The target was a PIN domain-containing protein from Rhodobacterales.

Target sequence: MKAVLDACVLYPTVLREILQGAAAAGLYDPVFSERILREWVLATAKLGADAPATAVGEAATLRAAFPRALTRERPEIEARLLLPDPNDVHVLATAIASGADAIVTFNAQDFPGHVLAAEGIARKPEILFRPPDEGL

Starting antibody Fv, numbered sequentially along its heavy (H:) and light (L:) chains: VH: DVHLQESGPGLVKPSQSLSLTCYVTGYSIIYIESLTWIRQFPGNKLEWMGYINLDGGTTYNPSLKNRISITRDTSKNQFFLKLNSVTAEDTASYYCAAQTTDGYYDNYYWGQGTTLTVSS VL: QIVLTQSPAIMSASPGEKVTLTCSASSTVNSPFLYWYQQKPGSSPKLWIYSASKLESGVPARFSGSGSGTSYSLTISSLEAEDGASYFCHQTKGKLSTFGGGTKLEIK

Co-folded model of the target and the binder:
Amino acid sequence: MKAVLDACVLYPTVLREILQGAAAAGLYDPVFSERILREWVLATAKLGADAPATAVGEAATLRAAFPRALTRERPEIEARLLLPDPNDVHVLATAIASGADAIVTFNAQDFPGHVLAAEGIARKPEILFRPPDEGL
Amino acid sequence: DVHLQESGPGLVKPSQSLSLTCYVTGYSIIYIESLTWIRQFPGNKLEWMGYINLDGGTTYNPSLKNRISITRDTSKNQFFLKLNSVTAEDTASYYCAAQTTDGYYDNYYWGQGTTLTVSS
Amino acid sequence: QIVLTQSPAIMSASPGEKVTLTCSASSTVNSPFLYWYQQKPGSSPKLWIYSASKLESGVPARFSGSGSGTSYSLTISSLEAEDGASYFCHQTKGKLSTFGGGTKLEIK
């Protein structure tokens, strides 16, 4: 399974490490773009002035671990898409451009299932990537 | 499948806060991708109030932004609505509605609603 | 915020009649995020039509939805007694949602 990682699932350290571990174990193939990584880094600004610099290093580590995961931004695909928030369109465009099967996100309202399904893309909650006995 | 039931005090005095609980049974809320609060006024009008996502992130109706808070407690399997500084205009039936996914389908479940009256 | 207007507030019709309910928006809404809900007395609203024209699972084929831009409609091709309910349009744009005021459909 190939899945785009939305910035919101990269932001929390524990979840990001779980998603990285699952990818390293071959359970799925991760996909992201430079804009997704940038959104993650910028979101950390609310944690403190030094948090974005730490996140830049973490994003570099993620790129290095999964060099085939990085997908070019596709403005021409973005231009034909509609989502409830136009600022989320680049995530869906990344999924289309990479041939991803799914988008991993917390933001169900921002990625309506009927819109994703028209592109052959599922929305997956992050819980599906957790080890079986860590369930909540 | 997913069963939702709202509960609250029924009556609140003006200027106080209302607090409602959405009880979820038959399903763990860690799999509820979005939980929305909607209210229905006397005269049948519906108003979307806001929602909470899996990560605890919230989005609120701007008309309520300074008064509303939506939270959850996964250990209790519950969601909460708090609305501050209420007036008689906040008298309504309040619903919680859950969104889940089943692959490509979004599934929507509504509670039965609970009526809250704001009166002196 | 986008205002959705449904008129009239109350409509009466007999079984077998064709019924069209309208929803007008104060500005352009995106058809993929235009929804219709059915609500029967004493019950919560139920999603009925999504993406302006697609029927939710379990909705009878006599229902249809159409429209674009600022003008949308829900049509019942041959009214049945069980169709008596309030119908609401709903839209999402810019992460903000609004509902129409509803039309109560009464069966004669």

All structures and binding outcomes here are predictions, with no measurements behind them.

The first variant carried H:T101S, and its predicted affinity roughly matched that of the starting design. In CDR-H3, H:Thr101 had only grazed the target's Arg123 and Pro125, and serine still brushed Arg123. The threonine methyl group apparently contributed little. The starting design remained the incumbent.

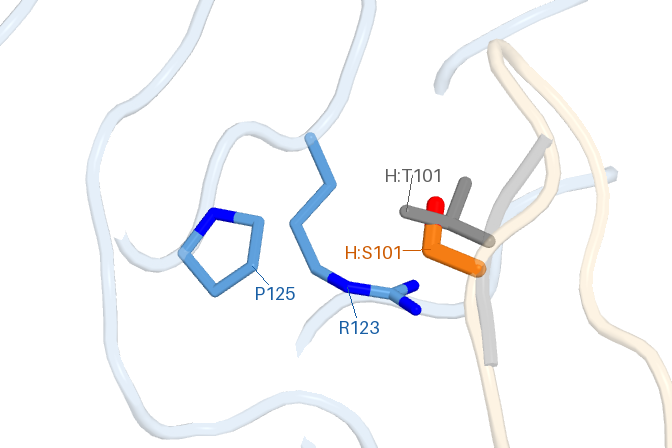
H:T101S beside target Arg123 and Pro125, with the old side chain gray, the new one orange and the target's residues blue. Throughout, dashed lines are the polar contacts of just the one model drawn; the text counts only contacts that most of the models share.

Pairing H:T36H with H:T101D was computed to be highly unfavorable for binding. In CDR-H1, H:Thr36 had hydrogen-bonded to target Gln109, but the variant could not be placed reliably on the target. A bulky imidazole may have disrupted that bond, or the new charge at H:101 may have been poorly accommodated. Neither mutation was kept.

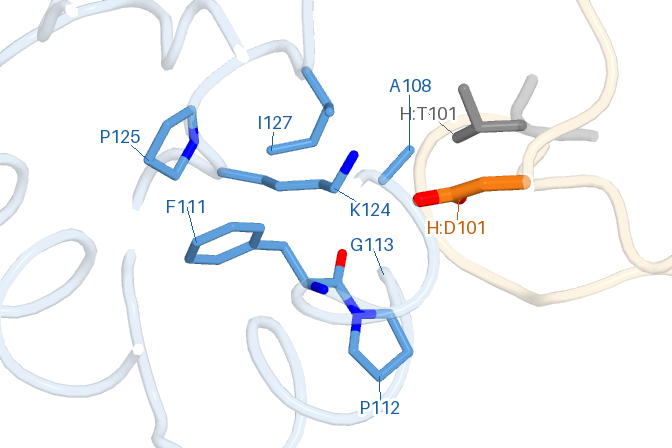
H:T101D with nearby target residues, including Ala108, Phe111, Lys124 and Pro125.

Given L:F33L, binding was expected to improve. The CDR-L1 phenylalanine had lain against target Leu82, Leu83, Pro84, Pro112 and Val115, whereas leucine touched only Leu83 and Pro84. Elsewhere, H:Gln99 gained packing against target Ala108, and L:Thr92 against Pro84. The smaller hydrophobic side chain may have let the other loops settle closer. This variant became the incumbent.

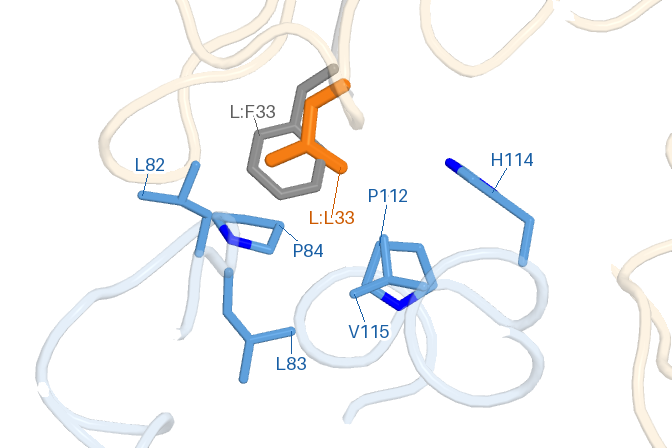
L:F33L among target Leu82, Leu83, Pro84, Pro112, His114 and Val115.

The H:G103S variant was predicted to bind far less avidly than the incumbent. The CDR-H3 glycine had merely skimmed target Ala122 and Arg123, and serine skimmed only the latter. However, H:Gln99 lost its packing against target Ala108, and L:Lys95 its backbone hydrogen bond with Pro84. Glycine may have permitted a loop conformation that serine could not easily adopt, and it was retained.

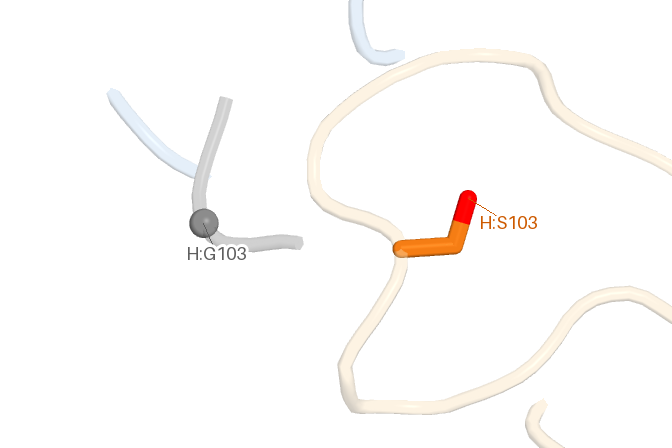
H:G103S, with the old binder laid onto the new pose and no target residue close enough to be drawn.

Relative to the incumbent, H:L54R strengthened the modelled association with the target. In CDR-H2, leucine had rested on target Phe106. Arginine instead formed a salt bridge with Glu126 and lay against Ile127, although H:Glu33 lost its packing against Pro125. A long side chain with a charged tip plausibly suited these adjacent acidic and nonpolar residues. The mutation joined L:F33L in the incumbent.

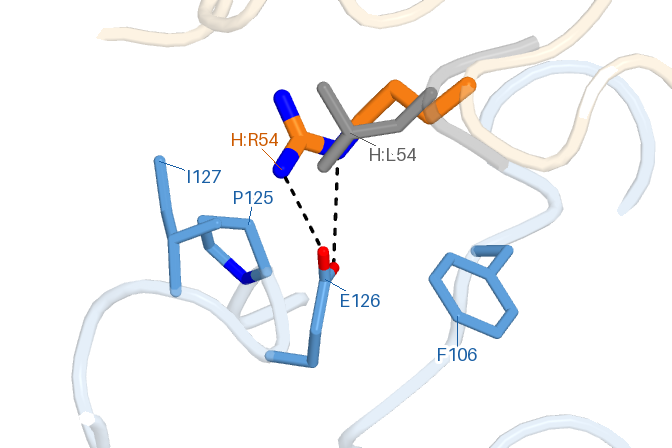
H:L54R with target Phe106, Pro125, Glu126 and Ile127.

The next variant carried H:I30F, and its computed affinity was about level with the incumbent's. Isoleucine in CDR-H1 had made glancing contact with target Ile127, and phenylalanine packed against it more fully. The added nonpolar contact brought no evident advantage, so isoleucine stayed.

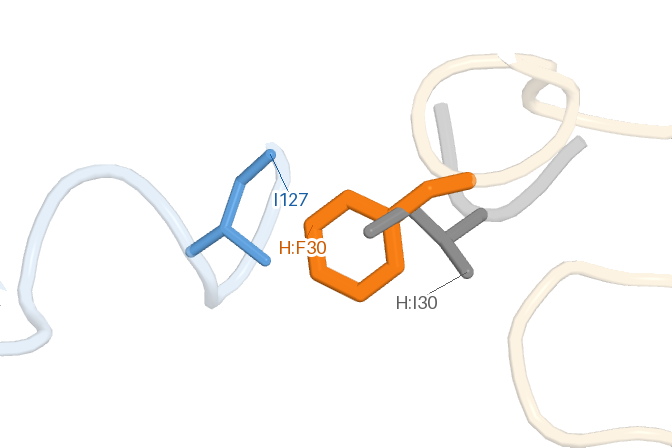
H:I30F beside target Ile127.

H:Y51D was predicted to be strongly unfavorable for binding. The CDR-H2 tyrosine had packed against target Gln109, and with aspartate no dependable arrangement of the complex emerged. Exchanging a broad ring for a short carboxylate probably removed support for Gln109, and may also have repelled target Asp110. The incumbent stood.

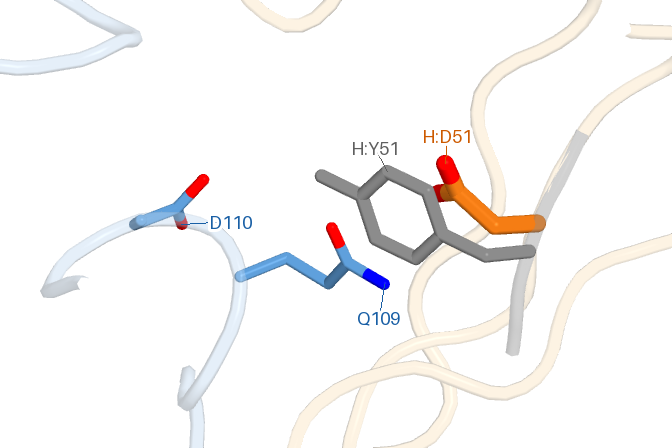
H:Y51D near target Gln109 and Asp110, with the variant laid onto the earlier design's pose.

With H:T101S and L:T92I together, improved binding was expected. Serine grazed target Arg123 as threonine had, and in CDR-L3 isoleucine took over threonine's packing against target Pro84. The unchanged partners did not explain the gain, although a wholly nonpolar side chain might better complement the proline ring. The earlier neutrality of H:T101S pointed toward L:T92I, but that mutation was never tried alone. Both were carried forward.

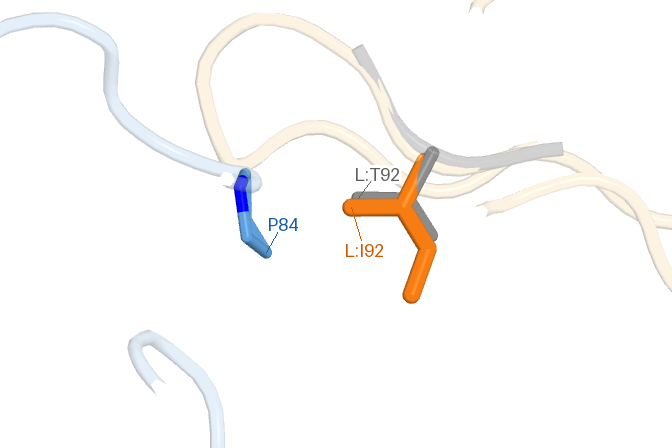
L:T92I beside target Pro84.

The H:E33D variant was predicted to bind about as well as the incumbent. At this CDR-H1 position, both acids packed against target Ala108 and formed a salt bridge with Arg123. The ion pair seemed to tolerate the loss of a methylene group, perhaps because arginine is flexible. Glutamate was retained.

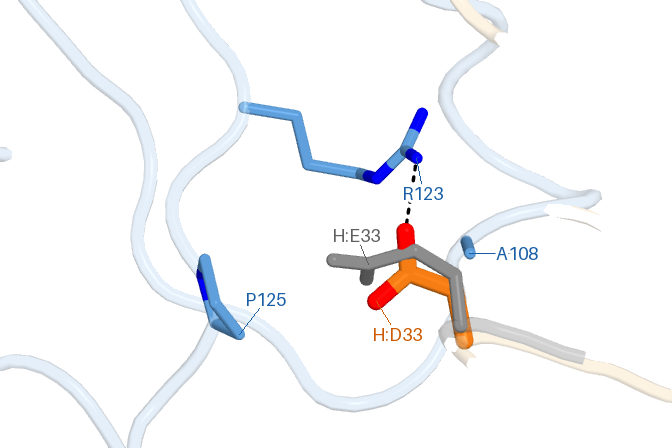
H:E33D with target Ala108, Arg123 and Pro125.

Compared with the incumbent, H:S28Y with H:N53R greatly weakened the modelled association. Neither residue at H:28, in CDR-H1, made lasting contact with the target. In CDR-H2, H:Asn53 had hydrogen-bonded to target Asn107, whereas arginine only brushed Phe106 and Asn107. H:Ile30 also lost its packing against target Ile127. The missing hydrogen bond was a plausible cause, but this variant alone could not separate the mutations, and it was set aside.

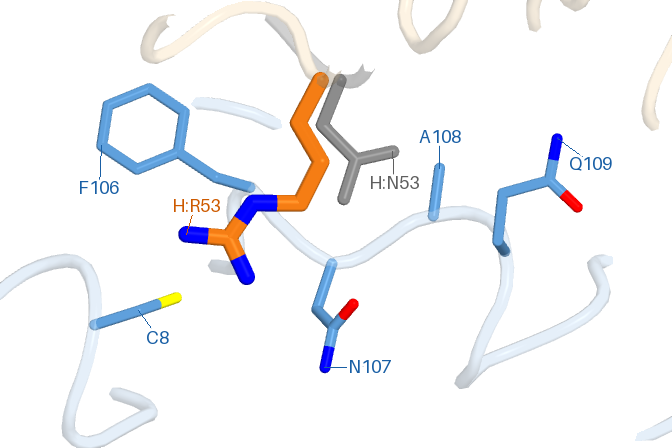
H:N53R in the paired variant, with target residues including Phe106, Asn107 and Gln109.

A variant then carried H:N53R alone, and predicted affinity decreased relative to the incumbent. Here arginine packed against target Phe106 and Asn107 and kept a hydrogen bond to Asn107, while H:Gln99 gained one to the Ala108 backbone. These contacts did not account for the decline, which might reflect the cost of confining a long, charged side chain. The loss was smaller than with the pair, suggesting that H:S28Y had added harm there. Asparagine stayed.

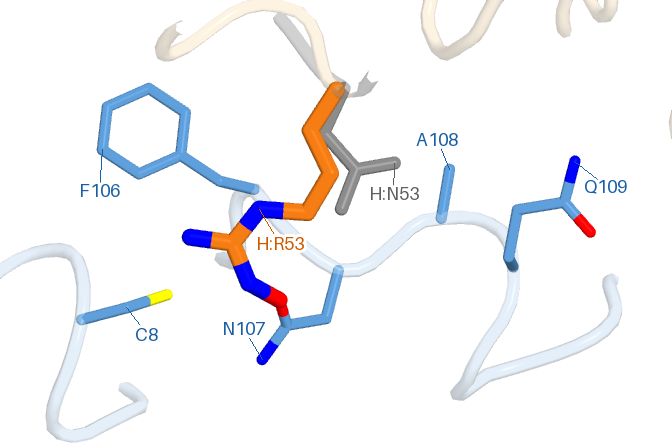
H:N53R alone, with target Cys8, Phe106, Asn107, Ala108 and Gln109.

H:Y31F was computed to be essentially neutral for binding. Both rings at this CDR-H1 position lay against target Ile127, although neighboring H:Ile30 lost its packing there in the variant. The tyrosine hydroxyl appeared dispensable, and the incumbent was unchanged.

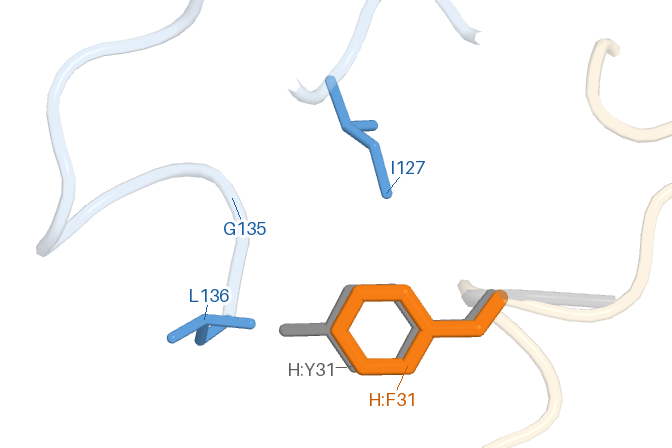
H:Y31F with target Ile127, Gly135 and Leu136.

Given H:Y104F and L:P32Y, sharply diminished binding was expected. In CDR-H3, H:Tyr104 had covered target Ala117, Gly120, Ile121 and Ala122, and phenylalanine kept all but Gly120. In CDR-L1, tyrosine preserved the backbone hydrogen bond to target His114 but gave up proline's packing against Leu82. L:Lys95 gained a salt bridge with target Asp85, while H:Ile30 lost its packing against Ile127. Either the missing hydroxyl or the loss of proline's rigidity could have been responsible, and neither mutation was adopted.

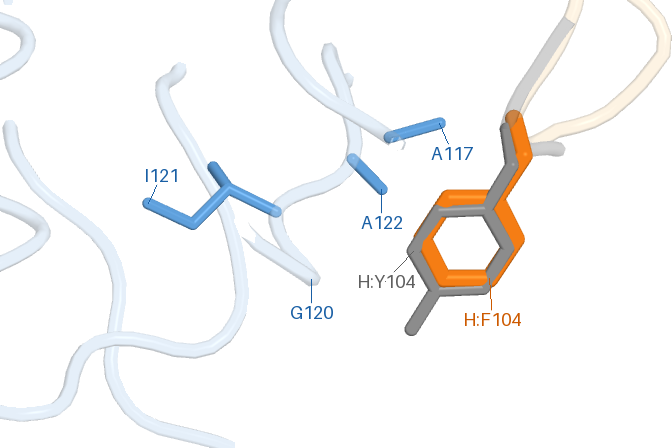
H:Y104F with target Ala117, Gly120, Ile121 and Ala122.

The L:G94V variant was predicted to bind about as avidly as the incumbent. The hydrogen bond between this CDR-L3 residue and target Pro84 survived, presumably because it involved only backbone atoms. H:Gln99 gained a hydrogen bond to the backbone of target Ala108, and H:Ile30 ceased to pack against Ile127. Glycine was kept.

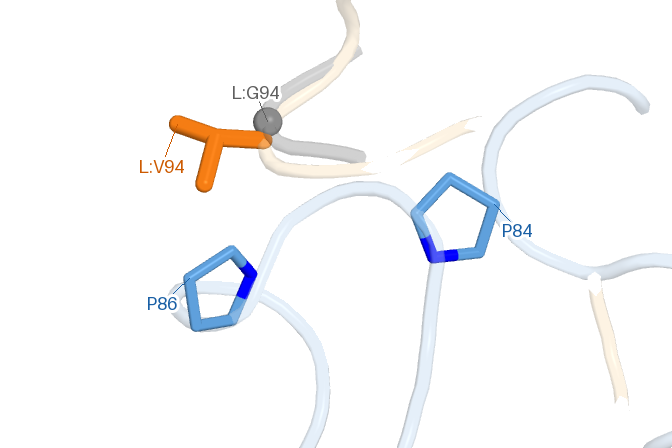
L:G94V beside target Pro84 and Pro86.

Relative to the incumbent, H:Y31I with H:S34H severely weakened the computed association. In CDR-H1, H:Tyr31 had rested on target Ile127, while H:Ser34 had both packed against and hydrogen-bonded to Gln109. The variant yielded no trustworthy bound structure. Histidine may have crowded Gln109, although loss of the aromatic ring at H:31 could also have mattered. Both mutations were discarded.

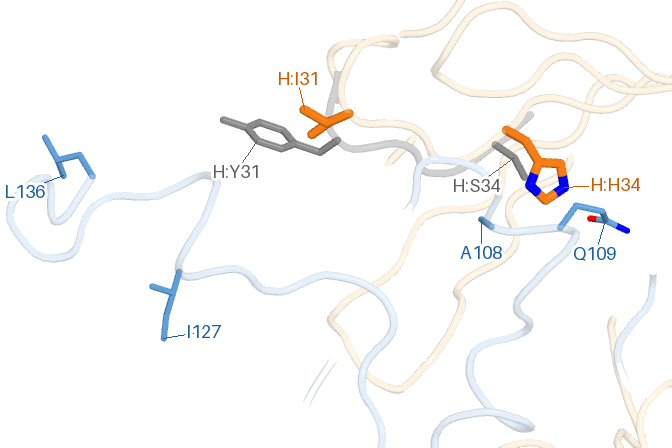
H:Y31I and H:S34H with target Ala108, Gln109, Ile127 and Leu136.

The best design overall combined L:F33L, H:L54R, H:T101S and L:T92I. It was predicted to bind far better than the starting design, with a confidently modelled interface.

Final sequence: VH: DVHLQESGPGLVKPSQSLSLTCYVTGYSIIYIESLTWIRQFPGNKLEWMGYINRDGGTTYNPSLKNRISITRDTSKNQFFLKLNSVTAEDTASYYCAAQTSDGYYDNYYWGQGTTLTVSS VL: QIVLTQSPAIMSASPGEKVTLTCSASSTVNSPLLYWYQQKPGSSPKLWIYSASKLESGVPARFSGSGSGTSYSLTISSLEAEDGASYFCHQIKGKLSTFGGGTKLEIK

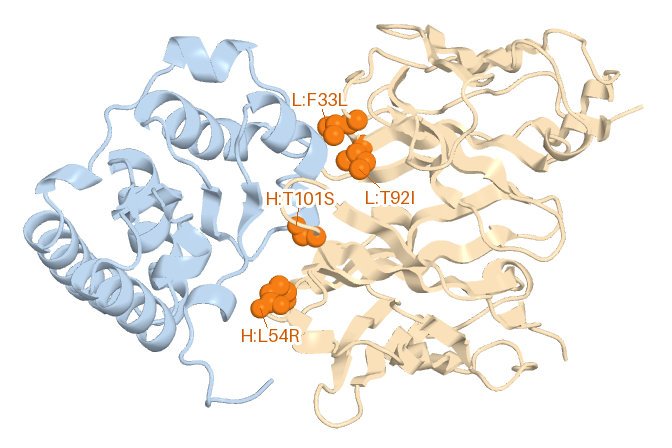
The whole final complex, with the target pale blue, the binder pale orange and the side chains that differ from the start as orange spheres.

The predictions favored a binder that held target Gln109 with small hydroxyl-bearing residues at H:34 and H:36 and an aromatic ring at H:51, and that met Asn107 with asparagine at H:53. They also favored complementary charges: arginine at H:54 for target Glu126, and either acid at H:33 for Arg123. H:Asp106 and L:Lys95 paired with target Arg123 and Asp110, respectively, but were never varied.

Around target Leu83 and Pro84, the preferred side chains were aliphatic: leucine at L:33 and, on evidence shared with H:T101S, isoleucine at L:92. Either tyrosine or phenylalanine at H:31 served target Ile127. The best design also kept H:Tyr104 against target Ala117 and Gly120 to Ala122, and L:Pro32 against Leu82 and His114.

The predictions disfavored aspartate at H:51, arginine at H:53 and serine in place of H:Gly103. On the less certain evidence of paired mutations, they also argued against histidine beside target Gln109 and against replacing H:Tyr104 and L:Pro32 together. Added contact alone was no assurance of better predicted binding.